# Substitutions at a nanobody interface with a winged helix-turn-helix protein

The target is a winged helix-turn-helix domain-containing protein from Desulfobulbaceae.

Target sequence: MKKLRSSCMVPPECCVVIEMEKGARLGFRKAVLLQEIEALGSVKQAARVSKIEHSHAQELIREMNRCFTKPLVSYPQVAAPDDHASLTPYGAQMVSTYWKQFEPIWLSILEERARHY

Starting nanobody, numbered sequentially along the chain: QVQLQESGGGLVQPGGSLRLSCAASGSVSRIYLMGWYRQAPGKQRELVAAINIFLLTDYADSVKGRFTISRDNAKNTVYLQMNSLKPEDTAVYYCTAYTRDERRNYWGQGTQVTVSS

Folding the sequences together gives this model.
Amino acid sequence: MKKLRSSCMVPPECCVVIEMEKGARLGFRKAVLLQEIEALGSVKQAARVSKIEHSHAQELIREMNRCFTKPLVSYPQVAAPDDHASLTPYGAQMVSTYWKQFEPIWLSILEERARHY
Amino acid sequence: QVQLQESGGGLVQPGGSLRLSCAASGSVSRIYLMGWYRQAPGKQRELVAAINIFLLTDYADSVKGRFTISRDNAKNTVYLQMNSLKPEDTAVYYCTAYTRDERRNYWGQGTQVTVSS
Repeated sequence: MKKLRSSCMVPPECCVVIEMEKGARLGFRKAVLLQEIEALGSVKQAARVSKIEHSHAQELIREMNRCFTKPLVSYPQVAAPDDHASLTPYGAQMVSTYWKQFEPIWLSILEERARHY
Repeated sequence: QVQLQESGGGLVQPGGSLRLSCAASGSVSRIYLMGWYRQAPGKQRELVAAINIFLLTDYADSVKGRFTISRDNAKNTVYLQMNSLKPEDTAVYYCTAYTRDERRNYWGQGTQVTVSS
């Protein structure tokens, strides 16, 4: 068996980045954060799954809402307790677009690794 | 369209172990996030553990180090290994699955876990 490749070619954020007009970028870590927000309804829980600090997740959300042509995350209950959140329709479309480009690449990597072990 | 079937609950003494399983069946959307919630009588439902398709996990602080979540993406099955069980772990445990394509959470019927002398 040939020597296994270095794991440095594995980081998903190196494989797929979607760049929009005006240079706004959506990579793996932001896409995971956004998807977890939609799935869990909580920025705090989404940050924990994404392995980042809650305050850093909030800053990333502010950055994305500022830099993309439309907001990606909304807080539809302004008076609700902190950290309740969901994706806007635009945010859901961006995340869906990201996964459609990412998943074939990721699945191909996983299949290659399964064949070598 | 997705059905979740839990198994593995039961009665166990303090310090004992149980392994919960949850199999998803039905039509075919790739399940992004699977998890376990629990609800004890008179308490609010709480997230116990979650795992996404990239195997990133989160745990409630009260179960860290004692519980381990894992999943088999090929079988659409999630597991919760519960060690060092305490009476305060007594609850109905619910499996959940979030489908990205439908943007929908599915819930199982629940399985009772009772930790008692």

Every structure and binding outcome here comes from prediction, and nothing has been measured.

## CDR2 and CDR3

What happens with F54→I and D58→E in the nanobody? F54 rests against the target's aromatic F28, W99, F102 and W106, while D58 touches target V49 and forms a salt bridge with target R48.

Predicted binding is greatly reduced, with no reliable pose, so the starting design remains the incumbent. Isoleucine may cover the aromatic patch poorly, or the longer glutamate may misalign the salt bridge.

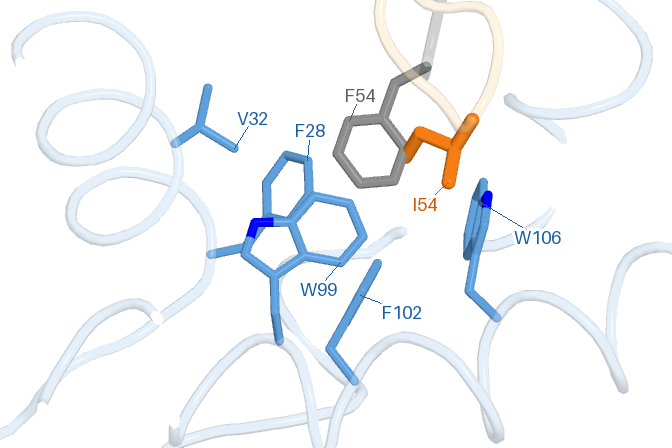
Binder F54→I, with the old side chain gray, the new one orange, and target F28, V32, W99, F102 and W106 blue. The close-ups each come from a single predicted structure, whose polar contacts are dashed; only those that persist from model to model count as bonds in the text.

How about L56→I with R103→P? Binder L56 only grazes target V49, whereas R103 pairs with target E38 and touches target A92.

This mutant badly underperforms in silico, and its placement is uncertain. Proline cannot form the salt bridge and may distort CDR3, although its effect is not isolated.

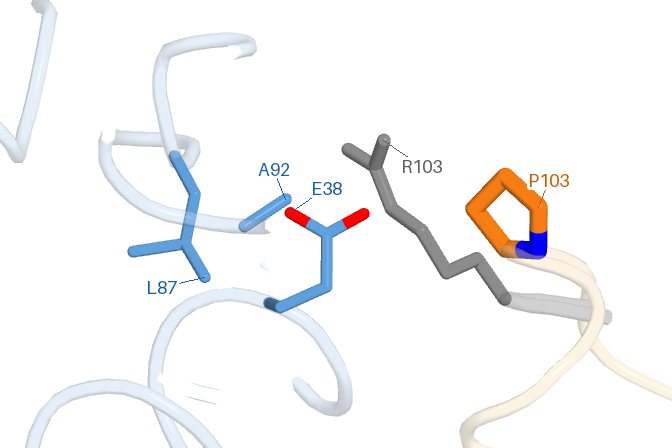
Binder R103→P beside target E38, L87 and A92.

What follows from L56→M with R100→K? Binder L56 has just its glancing contact, while R100 lies against target Q35 and W99 and forms a salt bridge with target E103.

Predicted binding is greatly improved, and this mutant becomes the incumbent. K100 keeps the arginine's contacts, and M56 reaches target V32, V49 and S50. Flexible methionine plausibly fits this surface better than branched leucine, but lysine may contribute too.

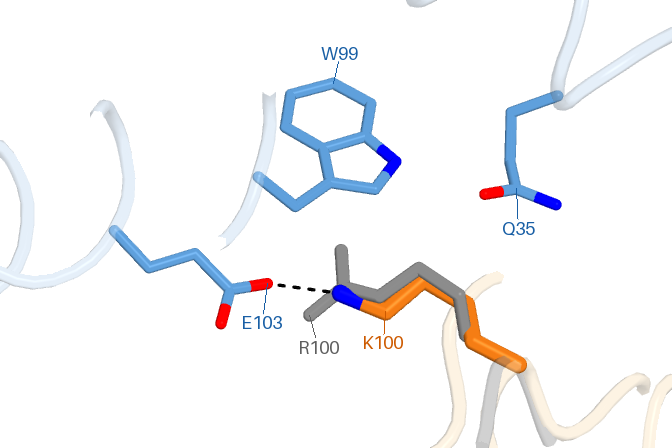
Binder R100→K beside target Q35, W99 and E103.

With M56 and K100 carried forward, what do F54→W and Y98→R do? Binder F54 now touches target V32 as well as the aromatic patch, and Y98 lies against target E38 and A39.

The mutant is expected to be a much weaker binder and has no dependable pose. Tryptophan may be too bulky, or arginine may replace the ring's packing poorly despite the acid nearby.

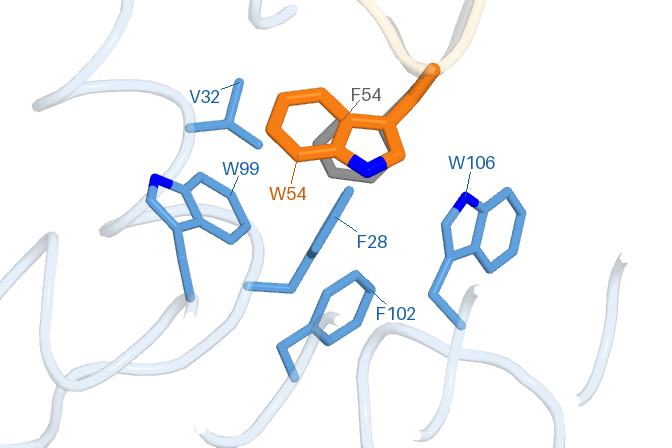
Binder F54→W among target F28, V32, W99, F102 and W106.

## Around the target helix from Q35 to L40

How does the incumbent respond to Y32→L and N105→L? In CDR1, Y32 contacts target Q35 and E36, hydrogen bonding to the latter. In CDR3, N105 hydrogen bonds to the backbone of target A39.

The result is far inferior by the score, and its contacts cannot be assigned. Leucine offers neither a flat ring nor side-chain hydrogen bonds, and either loss could matter.

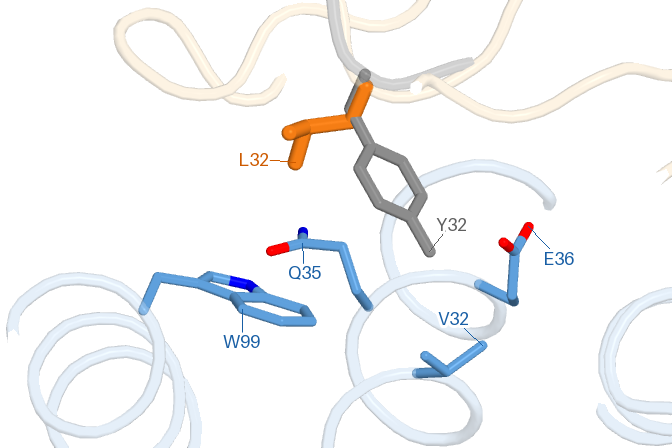
Binder Y32→L near target V32, Q35, E36 and W99.

What about L33→I with F54→H? L33, in CDR1, sits against target A39 and L40, and binder F54 occupies the aromatic patch.

Predicted binding is sharply reduced, leaving no convincing complex. Histidine may be too small and polar for the patch, while isoleucine's branch near the backbone could disturb the fit against the helix.

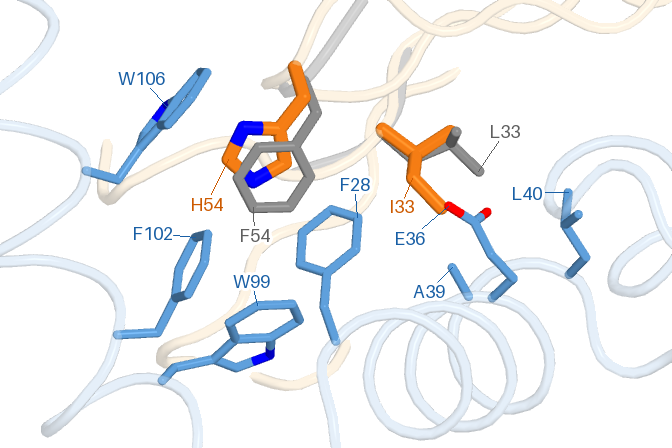
Binder F54→H and L33→I with target residues including F28, A39, L40, W99 and W106.

Where do Y32→H and N52→H lead? Binder Y32 and the CDR2 residue N52 both hydrogen bond to target E36.

The mutant underperforms heavily in silico and finds no settled position. Histidine can donate hydrogen bonds, but its ring may crowd position 52 or supply too little nonpolar surface at position 32.

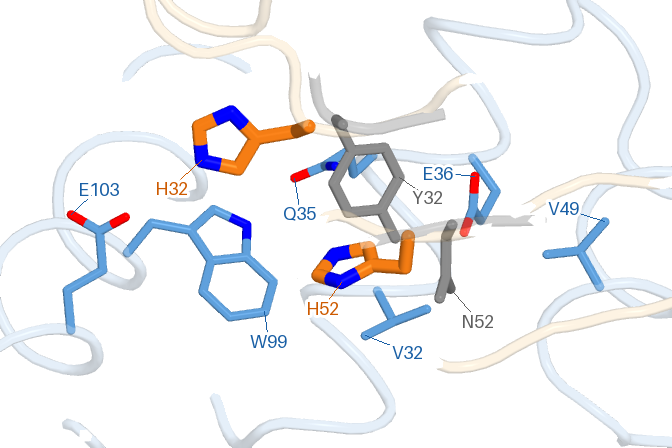
Binder Y32→H and N52→H near target V32, Q35, E36 and W99.

What is the effect of Y98→N with N105→D? Binder Y98 covers target E38 and A39, and binder N105 bonds to that alanine's backbone.

A much weaker binder is expected, with no trustworthy pose. Asparagine offers less packing surface than tyrosine, and aspartate may be repelled by target E38.

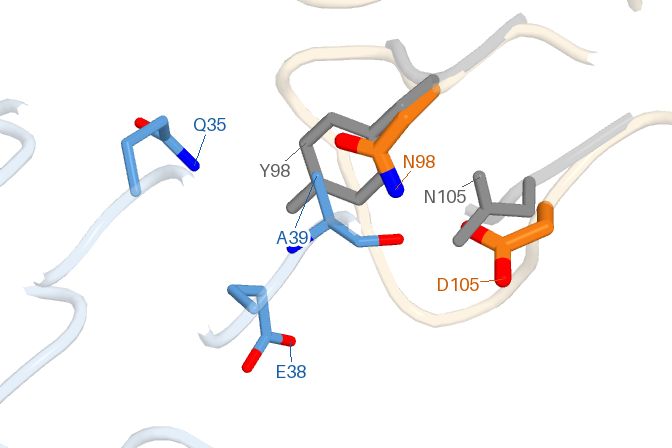
Binder Y98→N and N105→D beside target Q35, E38 and A39.

## The aromatic patch and the target's R48 to K51 stretch

How do A50→Y, F54→V, M56→I and Y98→V fare together? Binder A50, in CDR2, has no steady contact. F54 meets the aromatic patch, M56 meets target V32, V49 and S50, and Y98 meets target E38 and A39.

By the score this mutant is far inferior, and its interface is unresolved. Valines probably cover less surface than the rings they replace, though any of the substitutions could be responsible.

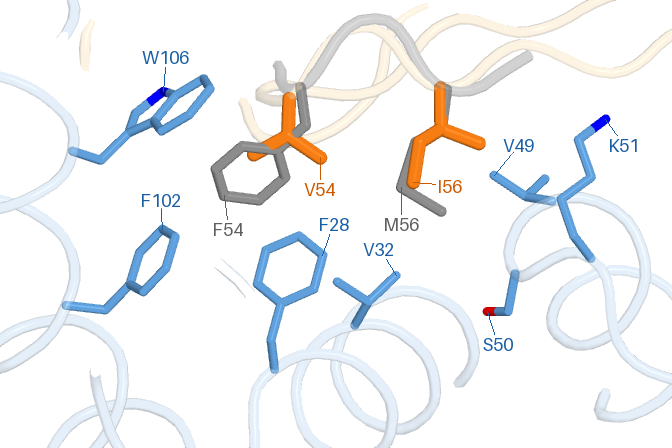
Binder F54→V and M56→I near target F28, V32, V49, S50, F102 and W106.

What if F54→V is paired with T57→Q instead? Besides F54's aromatic contacts, this involves binder T57's backbone hydrogen bond to target K51.

Predicted binding is again greatly reduced, without a reliable pose. A backbone bond need not depend on the side chain, so the missing ring is the likelier cause.

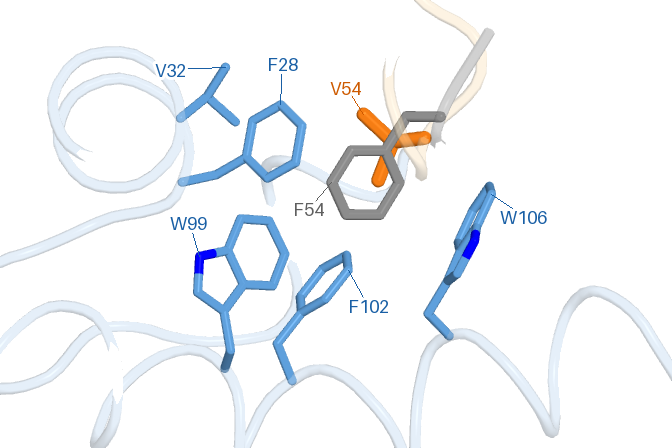
Binder F54→V among target F28, V32, W99, F102 and W106.

What comes of R30→K, Y32→R, N52→Y and Y59→S? R30, in CDR1, forms a salt bridge with target E103. Binder Y32 and N52 bond to target E36, and Y59, in CDR2, has a backbone bond to target R48.

The mutant underperforms by a wide margin in silico and cannot be placed with confidence. Tyrosine may overfill position 52, and arginine may pack poorly at position 32.

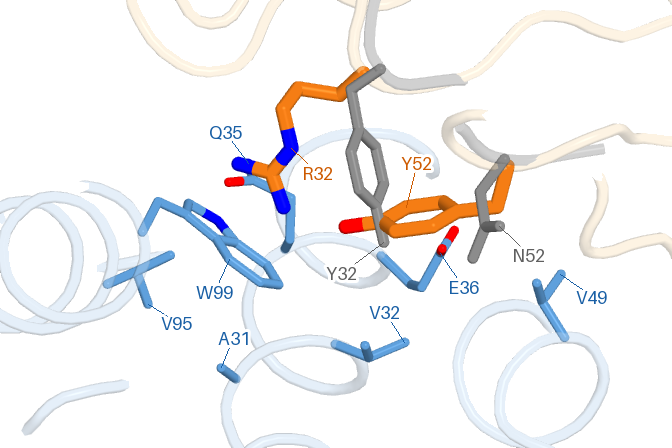
Binder N52→Y and Y32→R near target V32, Q35, E36, V49 and W99.

How do R30→S, M56→L, Y98→H and D101→E compare with the incumbent? Binder R30 pairs with target E103, M56 touches target V32, V49 and S50, and Y98 touches target E38 and A39. D101, in CDR3, has no consistent partner.

This is expected to be a far weaker binder, with an uncertain pose. Losing the salt bridge and methionine's packing may contribute, but the starting design docks with L56, so the contacts do not fully explain the drop.

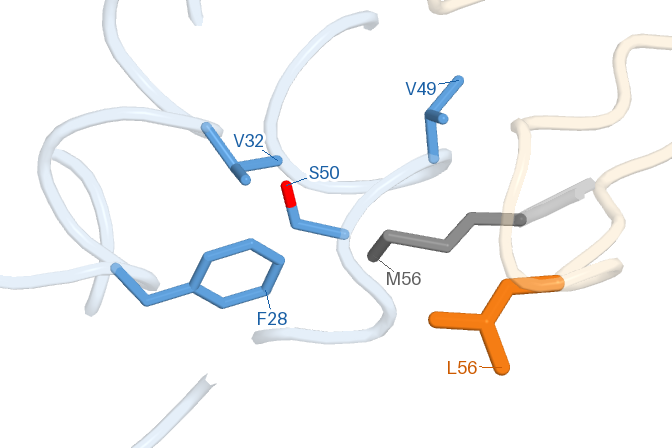
Binder M56→L beside target F28, V32, V49 and S50.

What results from F54→W, T57→S, Y98→R and R103→K? The original binder residues contact, respectively, the target's aromatic patch, its K51, its E38 and A39, and its E38 and A92.

The mutant is much inferior by the score and yields no credible complex. F54→W and Y98→R already give a large drop as a pair, so this says little about the milder serine and lysine substitutions.

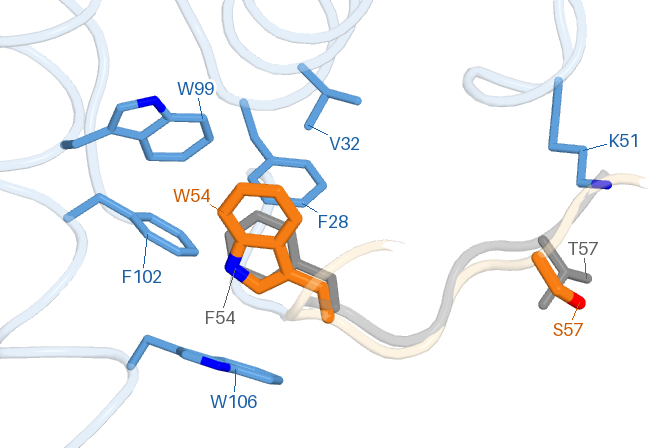
Binder F54→W and T57→S near target F28, K51, W99, F102 and W106.

What do D58→I and R103→F bring? Binder D58 and R103 form salt bridges with target R48 and E38, respectively.

Predicted binding is steeply reduced, and no firm pose emerges. Hydrophobic replacements probably leave those target charges less well compensated, though the two effects cannot be separated.

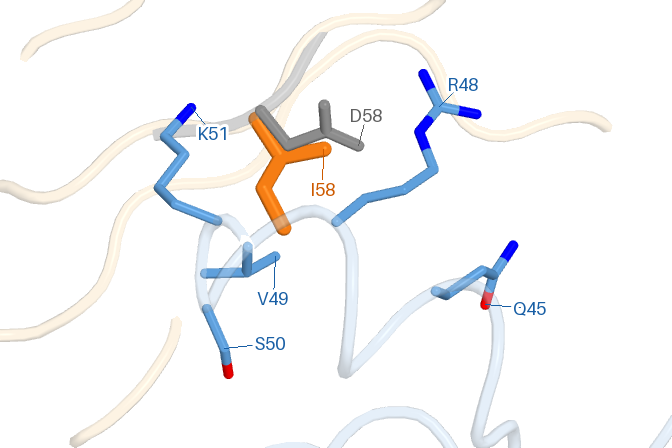
Binder D58→I beside target Q45, R48, V49, S50 and K51.

## The loops around target Q35

How does Y32→F with T57→S perform? Binder Y32 lies against target Q35 and E36 and hydrogen bonds to the latter, while T57 has its backbone bond to target K51.

The mutant outperforms the incumbent in silico and replaces it. F32 loses the hydrogen bond but keeps its packing and adds target V32 and W99, and S57 retains the backbone bond. Elsewhere, binder Y98 gains packing and a hydrogen bond with target Q35, while M56 loses target V32 and V49. A nonpolar ring may suit this partly hydrophobic site, though neither substitution is tested alone.

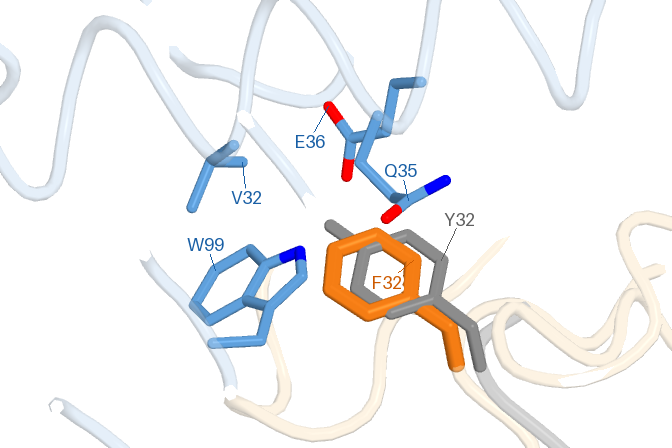
Binder Y32→F beside target V32, Q35, E36 and W99.

With F32 and S57 retained, what follows from R30→G, Y98→H, T99→D and E102→L? Binder R30 now touches target L107, and Y98 contacts target Q35, E38 and A39. T99 and E102, in CDR3, have no steady target contacts.

Predicted binding is improved, making this the incumbent. H98 keeps the hydrogen bond to target Q35 and the packing on E38 and A39, but no longer packs against Q35. Binder G30, D99 and L102 make no lasting contacts, while M56 regains target V32. The contacts do not clearly explain the gain, which may reflect altered loop shape. Evidently H98 can be accommodated, despite its presence in an earlier inferior mutant.

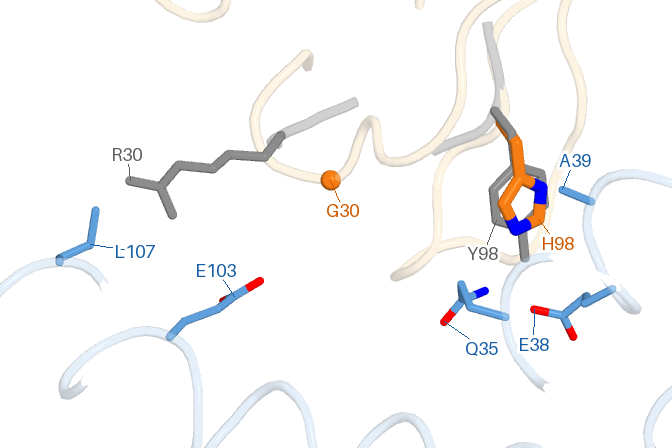
Binder Y98→H and R30→G with target Q35, E38, A39, E103 and L107.

## The whole interface

This last mutant is the best overall, far superior to the start by the score, and its interface is predicted with confidence.

Final sequence: QVQLQESGGGLVQPGGSLRLSCAASGSVSGIFLMGWYRQAPGKQRELVAAINIFLMSDYADSVKGRFTISRDNAKNTVYLQMNSLKPEDTAVYYCTAHDKDLRRNYWGQGTQVTVSS

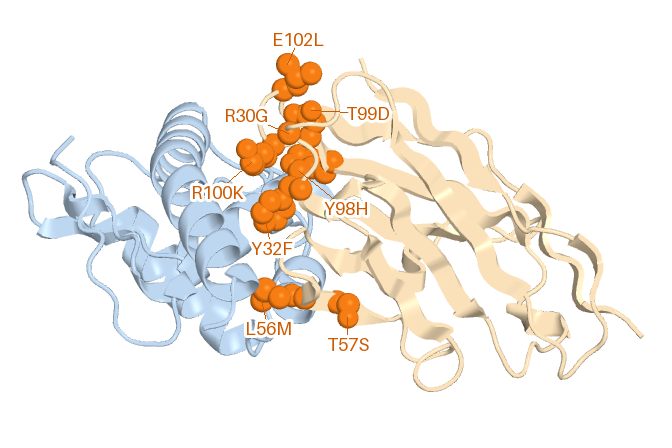
The final complex, with the target pale blue, the binder pale orange, and side chains that differ from the start as orange spheres.

The predictions favor a hydrophobic center: binder F54 against the target's aromatic patch, F32 against target Q35, E36 and W99, L33 against target A39 and L40, and flexible M56 beside target V32 and S50. At binder position 98, they favor a ring able to hydrogen bond, whether tyrosine or histidine.

Around that center, they favor complementary charges, with binder D58 and framework D61 facing target R48, K100 facing target E103, and R103 facing target E38. The small amides of binder N52 and N105 bond to target E36 and the A39 backbone. Binder S57 and Y59 supply backbone bonds, and framework L47 touches target Q45.

The predictions argue against replacing binder F54, enlarging N52, removing the ring at position 32 or 98, or trading the salt bridges at positions 58 and 103 for hydrophobic side chains. Each warning is tentative, because every mutant combines several substitutions.